# A nanobody against an acidic face of ribosomal RNA small subunit methyltransferase A

Covering hydrophobic side chains is awkward when they lie among carboxylates, because a binder must displace water from the former without stranding the latter. That was the problem on ribosomal RNA small subunit methyltransferase A from Desulfurobacteriaceae, where helices and a loop presented aromatic and aliphatic residues amid glutamates and aspartates. Nothing here was measured: the structures and the effects on binding were all predicted by computation.

Target sequence: MRLKKSLGQHFLKDRNIIRKIVDSGNITFEDRVIEIGPGGGALTEEILKRNPKELIVIEIDKDWVEHLREKFGDRIKIVNADATKFDFSSFDGKFKYFGNLPYNVSTAILRNLLDHKDSVEKGIFMVQKEVANRLSARKGKEYGYLPALLSLFFDIKKLFDVSPRAFTPPPKVMSTVFMMTPKEFDIEEKELIEFESFLKRAFSQRRKKLKSNLKLKNYPEEISEYMERRAEKLPPEKLLELFYTVRDFQLHQ

Starting nanobody: EVQLVESGGGLVQPGGSLTLSCAASGSLSSMKTVAWYRQAPGKKRELVAGILGSSFRQYMDSVKGRFTISRDNAKNSVYLQMNSLRAEDTAVYYCAAVRKVILFDEGGFDYWGQGTLVTVSS

Here is the predicted structure of the unmutated complex.
């Protein structure tokens, strides 16, 4: 099977790393599992050894879909779809997620999972180390609108790093495995879209004050001190409070 | 000045349901953050559920999926629908509100009700 660079494919070959990733999920016979981007099935085979109640795999590449069908047959359910856009809520209930995510779309897949947070019991994902650092950042140069957004609704914990040597072909940089678990916060889709837009504006020019990036002429006195700060200096929770304070003030006008 | 008055507490069997109500004496629409807290005997008061703005909600882990917080500004009321009640849900339940947007920090609430007792016992 040829590797396709246009899809960002790097396949795990190190059996100890594969086992370690799957162990992190603590799979039992009662668990339902979704694997995103199984490729040749390295993680898939190891997940099946843990005898989950159900294993669904989401794969965009039709050649890998055929390979997986031949290799695993009825032991898995195969969905040929783009995980950046797939409706994970179309499955009933909660799942443990696994994925060696393609480096070019990993953040898009994670952002899509936010829209389907109710389907997520836990996620064990591998991405570029730089991406994992940004996702877990709460301030500074690696912090931005997407980490701010995701960290409010998911707890993201880095577990361990993986050498390029563990892959075929080896990527240029280290990878990191992280665990993602949903927080008990809920928000309606319309407000989530509005909040994401607010965050994008707040971080649009990283060196500028929040009031400049938001282009606000007026705002409540109670938040004036924060409007003098850069967004990268404010934790996600404060940015959420500011979003609602500013929105409510504008609606009252 | 706003007064909050809870009602709907009582004795219920395990697995049962109750709806708590919190009536505000003034306009609830001016309250940017509302919440329910509870305090079991000998324990610290803890957040049960909160609403910030129009749709942002937080639930404590042990009640998520069983309890639902809602507000009705037209009726000046906050509700807590409690389903699948357990013995550990036994507590005095308090309604809280504030005119500021806060992320449910207990010390940030200006208005508190007197509480309503919920007892879950066979």
């Amino acid at each position: 099977m040829r590797l396709k660079k246009s899809l960002g494919q790097h396949f795990l070959k190190d059996r100890n790393i594969i086992r370690k990733i799957v162990d992190s999920g603590n799979i039992t016979f009662e668990d339902r599992v979704i694997e995103i981007g199984p490729g040749g099935g390295a993680l898939t085979e190891e997940i099946l050894k843990r005898n989950p109640k159900e294993l669904i795999v989401i794969e965009i590449d039709k050649d890998w879909v055929e390979h997986l069908r031949e290799k695993f047959g009825d032991r898995i359910k195969i969905v040929n779809a783009d995980a950046t856009k797939f409706d994970f809520s179309s499955f009933d209930g909660k799942f443990k997620y696994f994925g060696n995510l393609p480096y070019n779309v990993s953040t898009a897949i994670l952002r899509n999972l936010l829209d389907h947070k109710d389907s997520v019991e836990k996620g064990i994902f591998m991405v570029q180390k730089e991406v994992a650092n940004r996702l877990s950042a709460r301030k500074g140069k690696e912090y931005g609108y997407l980490p701010a957004l995701l960290s409010l609704f998911f707890d993201i914990k880095k577990l361990f790093d993986v050498s390029p040597r563990a892959f075929t072909p080896p990527p240029k940089v280290m990878s990191t495995v992280f665990m993602m678990t949903p927080k008990e916060f809920d928000i309606e889709e319309k407000e989530l879209i509005e909040f994401e837009s607010f965050l994008k504006r707040a971080f649009s020019q990283r060196r500028k004050k929040l009031k400049s990036n938001l282009k606000l002429k007026n705002y409540p006195e109670e938040i004036s001190e924060y409007m003098e700060r850069r967004a990268e200096k404010l934790p996600p929770e404060k940015l959420l409070e500011l979003f609602y304070t500013v929105r409510d003030f504008q609606l009252h006008q | 000045e706003v007064q909050l008055v809870e009602s709907g507490g009582g004795l219920v069997q395990p697995g049962g349901s109750l709806t708590l109500s919190c009536a505000a004496s003034g306009s609830l629409s001016s309250m940017k953050t509302v919440a329910w807290y509870r305090q079991a005997p000998g324990k610290k008061r803890e957040l049960v559920a909160g609403i910030l703005g129009s749709s942002f909600r937080q639930y404590m882990d042990s009640v998520k999926g069983r309890f639902t917080i809602s507000r009705d500004n037209a009726k000046n009321s906050v509700y807590l629908q409690m389903n699948s009640l357990r013995a550990e849900d036994t507590a005095v339940y308090y309604c809280a509100a504030v005119r500021k947007v806060i992320l449910f920090d207990e010390g940030g609430f200006d208005y508190w009700g007197q509480g309503t007792l919920v007892t879950v016992s066979s």

Residues were numbered sequentially along each chain, without an antibody numbering scheme. In the starting model, the nanobody's CDR2 ran along the target loop from Glu184 to Glu188, while CDR3 lay against the helix carrying Glu241 and Tyr244. A script chose the substitutions, and each mutant was compared with its parent, the best design up to that point.

## CDR2 between the target's loop and helices

Phe56Val shortened a CDR2 side chain whose ring sat among the target's Phe153, Phe185, Ile187, Leu240 and Tyr244. The substitution was expected to reduce affinity sharply. The mutant could not be placed reliably on the target, probably because valine was too short to fill this hydrophobic pocket.

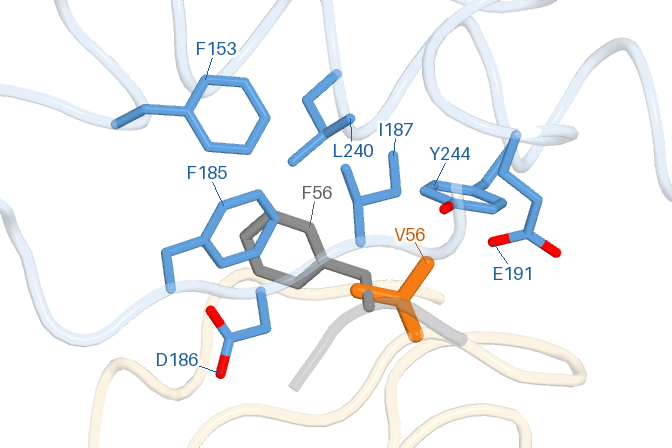
Phe56Val, with the old side chain in gray, the new one in orange, and target residues including Phe153, Phe185 and Tyr244 in blue. Each close-up shows one of several predicted models, with close polar atoms joined by dashes; some don't hold up in repeat predictions, and the text doesn't count them.

Ser55Lys altered the neighboring binder residue, which rested against the target's Glu188 and hydrogen-bonded both to that residue's backbone and to Glu191. A large reduction in affinity was expected, and no dependable binding mode emerged. Although lysine complemented the nearby glutamates in charge, it presumably could not reproduce serine's close hydrogen bonds.

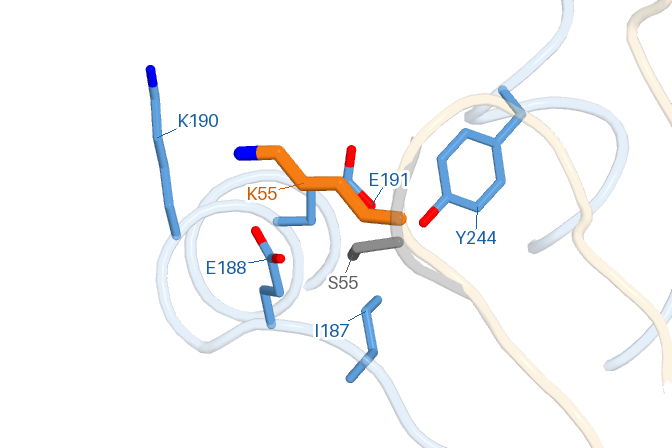
Ser55Lys laid onto the parent's pose, near target Glu188, Lys190 and Glu191.

Phe56Leu put a branched aliphatic side chain in place of the ring that touched target Phe153, Phe185 and their hydrophobic neighbors. This too was expected to reduce affinity greatly, and the complex was poorly defined. Hydrophobicity alone seemed insufficient, which suggested that the pocket depended on the ring's flat shape or aromatic character.

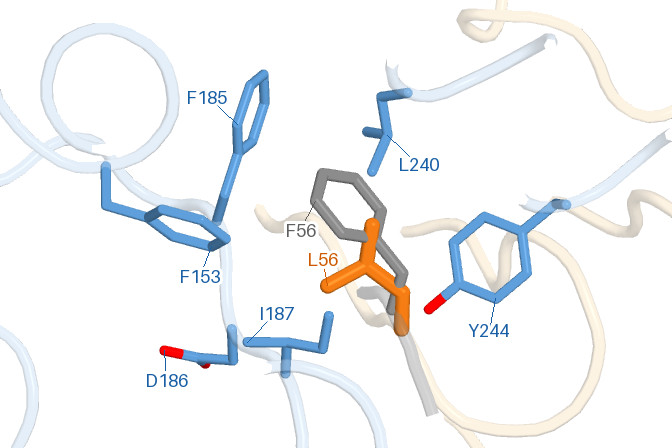
Phe56Leu superimposed on the parent's pose, among target Phe153, Phe185, Ile187 and Tyr244.

Leu52Arg introduced a charge where the binder's leucine leaned on target Tyr244. The expected result was a steep fall in affinity, with no trustworthy orientation for the nanobody. Arginine may have spoiled a nonpolar contact while forcing a strongly hydrated group into a sheltered space.

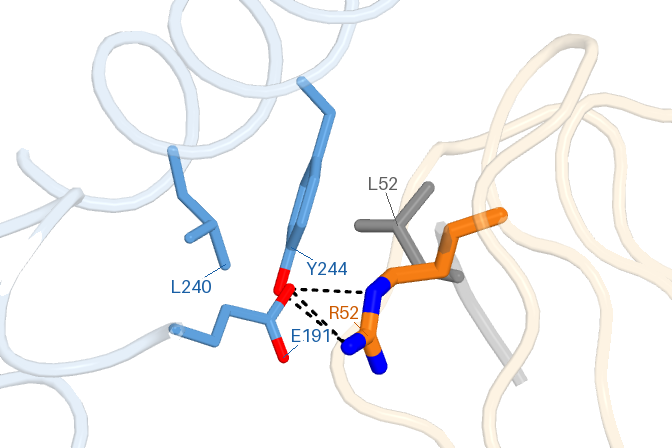
Leu52Arg beside target Glu191, Leu240 and Tyr244.

Phe56Trp enlarged the binder ring held in the pocket between target Phe185 and Tyr244. It was expected to reduce affinity severely, and the modelling did not settle on a convincing complex. Since the indole was aromatic too, the likeliest reading was that the pocket had little tolerance for a change of size or shape in either direction.

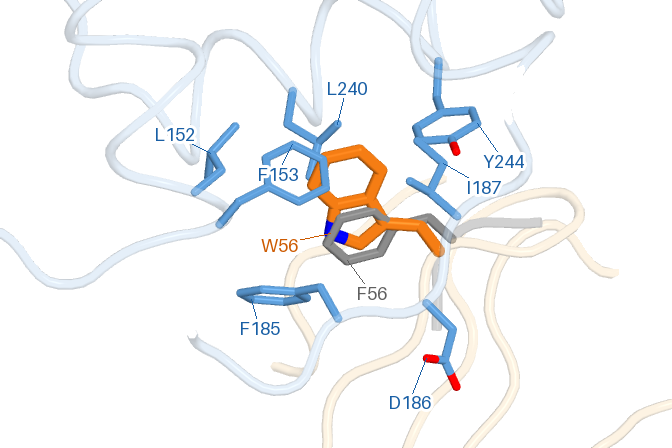
Phe56Trp surrounded by target Leu152, Phe153, Phe185, Leu240 and Tyr244.

Arg57Met removed the charge from a CDR2 residue that paired, backbone to backbone, with target Asp186. Affinity was expected to drop markedly, and the mutant's placement was uncertain. The backbone bond did not explain this, since methionine could also form it, but arginine may have supplied a longer-range attraction to the acidic loop.

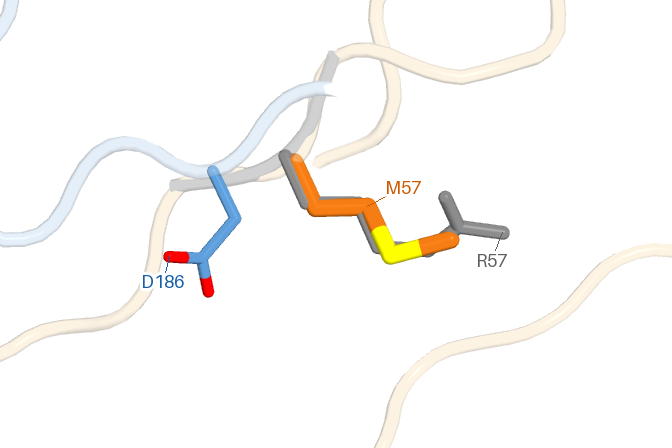
Arg57Met laid onto the parent's pose, next to target Asp186.

Ser55Glu placed a carboxylate where the binder's serine hydrogen-bonded to target Glu188 and Glu191. The change was expected to reduce affinity by a wide margin. No reliable contacts could be read from the model, though a longer side chain would plausibly disturb those bonds, with charge repulsion as an added cost.

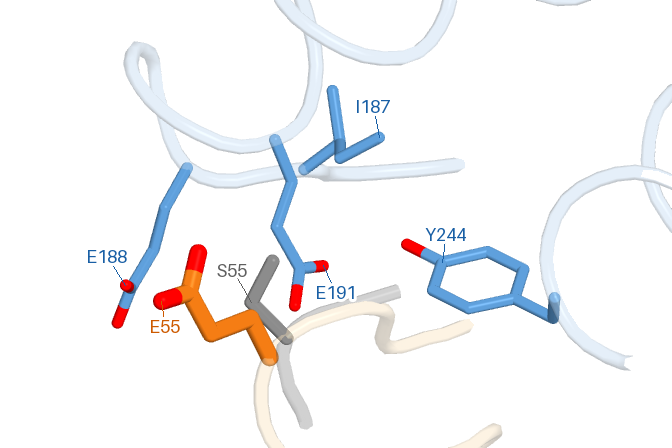
Ser55Glu overlaid on the parent's pose, with target Ile187, Glu188 and Glu191.

Ser55Leu offered the same two target glutamates a nonpolar neighbor in place of the serine hydroxyl. Again the expected loss of affinity was large, and the binding mode was unresolved. With positive, negative and neutral replacements faring alike, serine's small size and hydroxyl probably mattered more than charge.

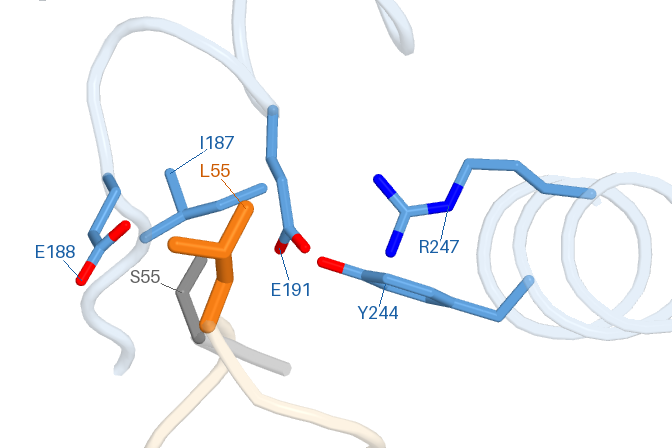
Ser55Leu set onto the parent's pose, near target Glu188, Glu191 and Arg247.

Arg57Lys exchanged one basic side chain for another at the binder position whose backbone bonded to target Asp186. It was expected to reduce affinity, though less drastically than methionine, and it also gave no secure placement. Positive charge may have accounted for part of arginine's contribution, with its reach or guanidinium group supplying the rest. The starting design remained the parent.

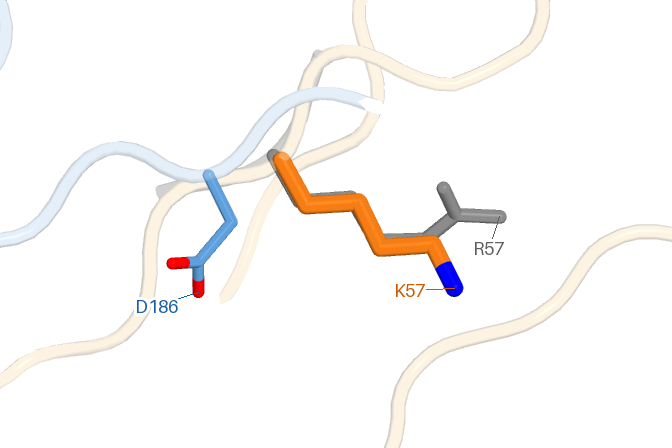
Arg57Lys alongside target Asp186.

## Where CDR3 and CDR2 met the helical glutamates

Leu103Phe changed a CDR3 residue that lay against target Glu237 and Glu241 and hydrogen-bonded to the latter through its backbone. This substitution was expected to enhance affinity greatly, and the mutant became the parent. Phe103 kept those interactions and also reached target Leu152, Phe185 and Leu240, while the binder's Leu52 gained a contact with Leu240. The ring apparently extended the hydrophobic core around the binder's Phe56, with which it shared partners.

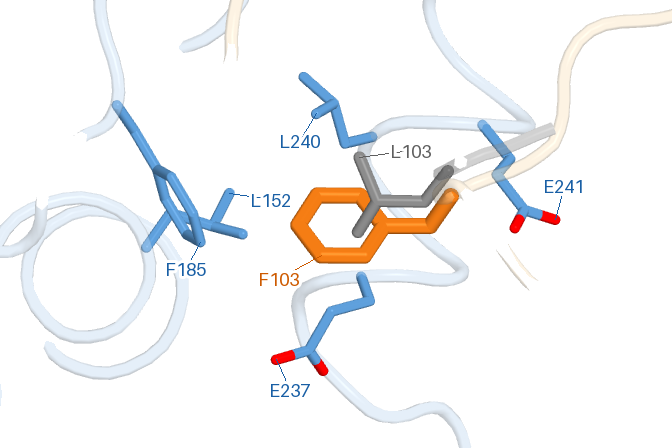
Leu103Phe among target Leu152, Phe185, Glu237, Leu240 and Glu241.

Ser55Lys was then made in the Phe103 parent, again replacing the serine that bonded to target Glu188 and Glu191. As before, it was expected to reduce affinity sharply, and no credible complex was obtained. Better packing in CDR3 seemingly could not compensate for disturbing this polar contact.

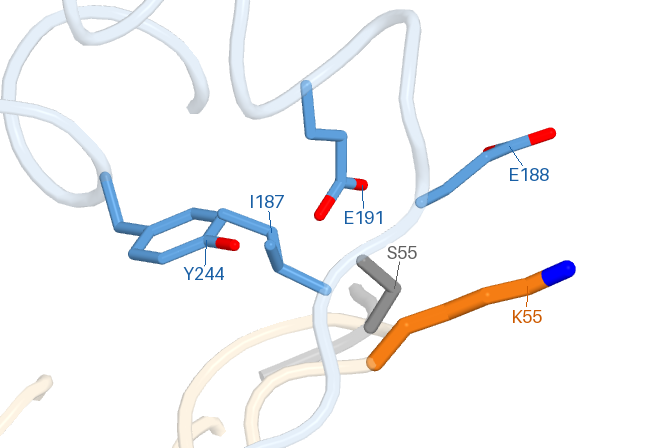
Ser55Lys with target Ile187, Glu188, Glu191 and Tyr244.

Phe103Tyr added a hydroxyl to the binder ring touching target Leu152, Phe185, Glu237, Leu240 and Glu241. Predicted affinity was essentially unchanged, so phenylalanine stayed. Tyrosine kept the backbone bond and the contacts with Glu237, Leu240 and Glu241, but lost Leu152 and Phe185. In the nanobody framework, Asp61 lost contact with target Glu184, and Lys64 lost its salt bridge to Asp186. The remaining ring packing may have sufficed, although the contacts did not show why these losses cost so little.

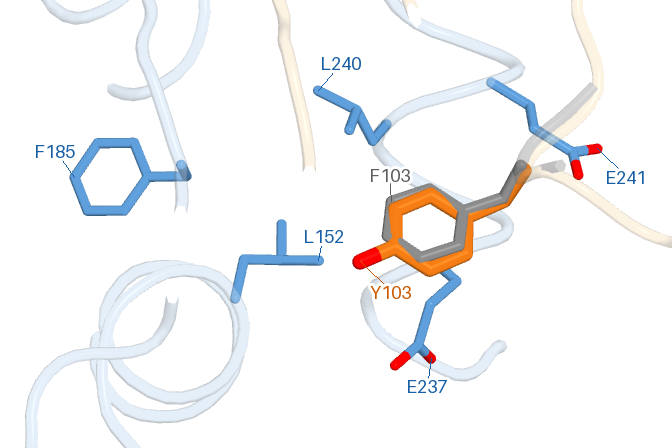
Phe103Tyr near target Leu152, Phe185, Leu240 and Glu241.

## The edges of the interface

Gln58Arg added a positive charge at a CDR2 position that, in the parent, rested on target Phe185. It was expected to enhance affinity and was carried forward with Phe103. Arg58 touched the same residue and formed no salt bridge, so direct contacts did not account for the gain. A general attraction to the target's nearby Glu184 and Asp186 was one possibility.

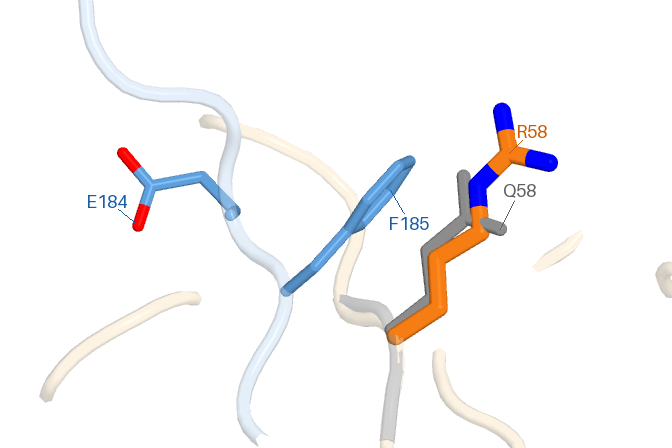
Gln58Arg beside target Glu184 and Phe185.

Ile102Tyr replaced a CDR3 residue that only grazed target Glu241. A large reduction in affinity was expected, and isoleucine was retained. Tyrosine made equally little contact, leaving no explanation at the interface itself. Perhaps the branched isoleucine helped CDR3 hold the shape that presented its neighbors to the target.

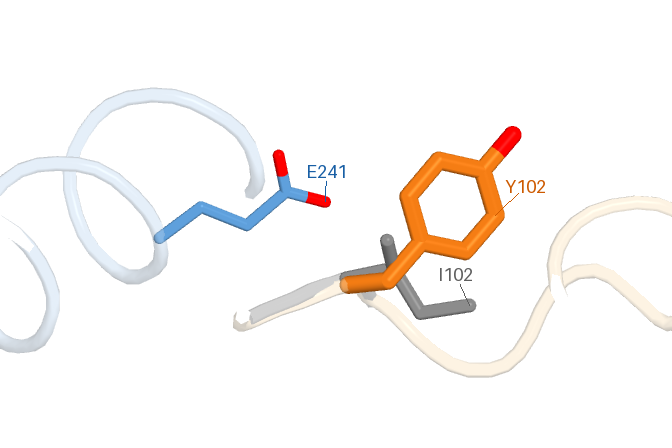
Ile102Tyr near target Glu241.

Ser54Arg lengthened a CDR2 residue that hydrogen-bonded to both Glu191 and Arg247 of the target. The substitution was expected to reduce affinity and was not kept. Arg54 lay against Glu191 and formed a salt bridge with it, but also brought its charge close to Arg247. That repulsion, together with the loss of serine's hydrogen bonds, probably outweighed the new ion pair.

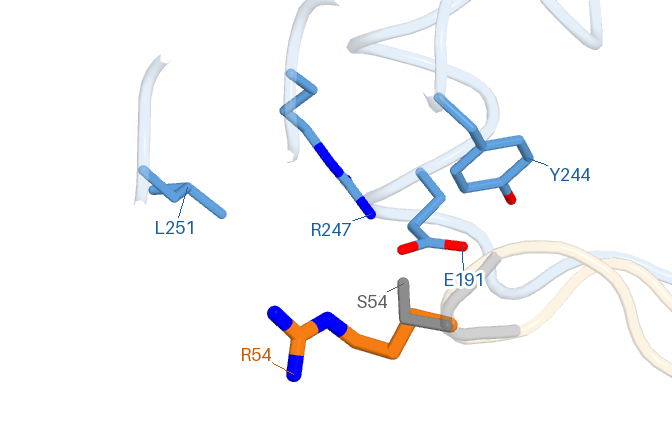
Ser54Arg with target Glu191, Tyr244, Arg247 and Leu251.

## CDR3 along the target's Tyr244 helix

Val101Phe put a ring where the binder's valine contacted target Glu241 and Tyr244. An enhancement of affinity was expected, and this mutant became the parent. Phe101 kept Tyr244 and traded Glu241 for Thr245 and Asp248, farther along the helix. Broader coverage of the helical surface likely made up for the accompanying loss of contact between binder Leu52 and target Leu240.

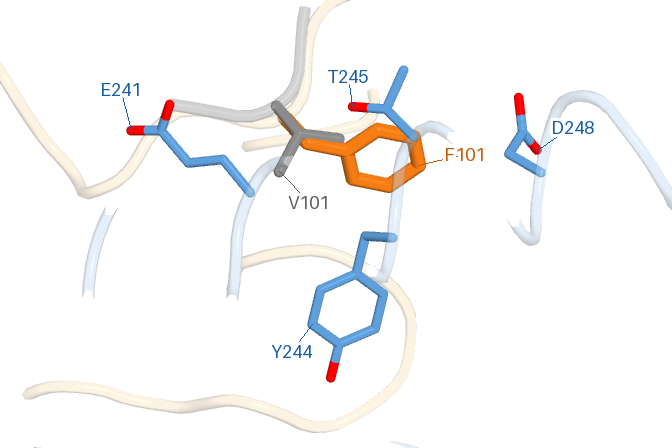
Val101Phe against target Glu241, Tyr244, Thr245 and Asp248.

Phe101Glu swapped the ring lying on target Tyr244, Thr245 and Asp248 for an acidic side chain. It was expected to reduce affinity strongly, and the parent was kept. The mutant had no well-defined binding mode, plausibly because it gave up the ring's packing while placing a negative charge near the target's Glu241 and Asp248.

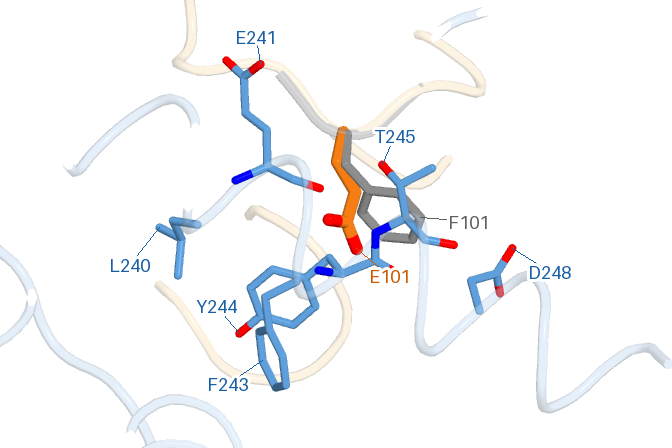
Phe101Glu laid onto the parent's pose, near target Glu241, Tyr244, Thr245 and Asp248.

## The interface as a whole

The best design combined Gln58Arg, Val101Phe and Leu103Phe. Together these were expected to enhance affinity greatly over the starting nanobody, and the interface was modelled with confidence.

Final nanobody: EVQLVESGGGLVQPGGSLTLSCAASGSLSSMKTVAWYRQAPGKKRELVAGILGSSFRRYMDSVKGRFTISRDNAKNSVYLQMNSLRAEDTAVYYCAAVRKFIFFDEGGFDYWGQGTLVTVSS

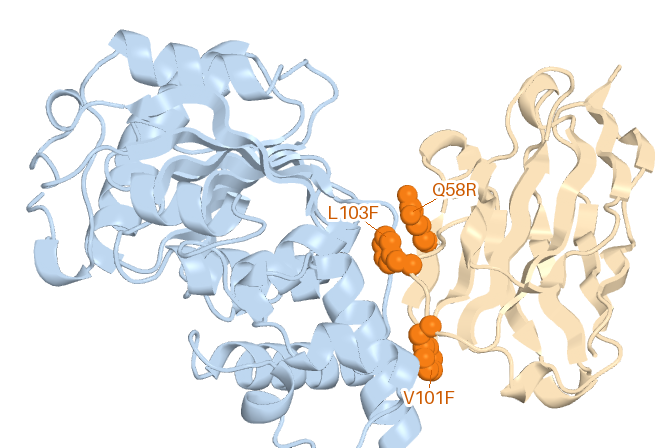
The whole final complex, with the target in pale blue, the binder in pale orange, and the side chains that differ from the start as orange spheres.

The predictions favored a binder with well-fitted aromatic rings on the target's nonpolar patches. Position 56 needed phenylalanine, as neither smaller aliphatic residues nor tryptophan could stand in for it, and Leu52 was best left against target Tyr244. In CDR3, an aromatic ring at 103 gave the largest predicted gain, with tyrosine about as good as phenylalanine, and phenylalanine at 101 added a further gain along the helix.

Around that core, the models favored serines at binder positions 54 and 55 for close hydrogen bonding near target Glu191, and arginines at 57 and 58 beside the acidic loop. In the final complex, the backbones of binder Arg57 and Tyr59 paired with those of target Asp186 and Glu184, while binder Lys32 and Lys64 formed salt bridges with Asp248 and Glu184. Positions 32, 59 and 64 were never varied.

The target's acidity did not make positive charge welcome everywhere: adding it improved predicted affinity at binder position 58 but lowered it at 52, 54 and 55. The predictions also argued against bulk at 55, a carboxylate at 101, and treating Ile102 as free to change merely because it made so little contact with the target.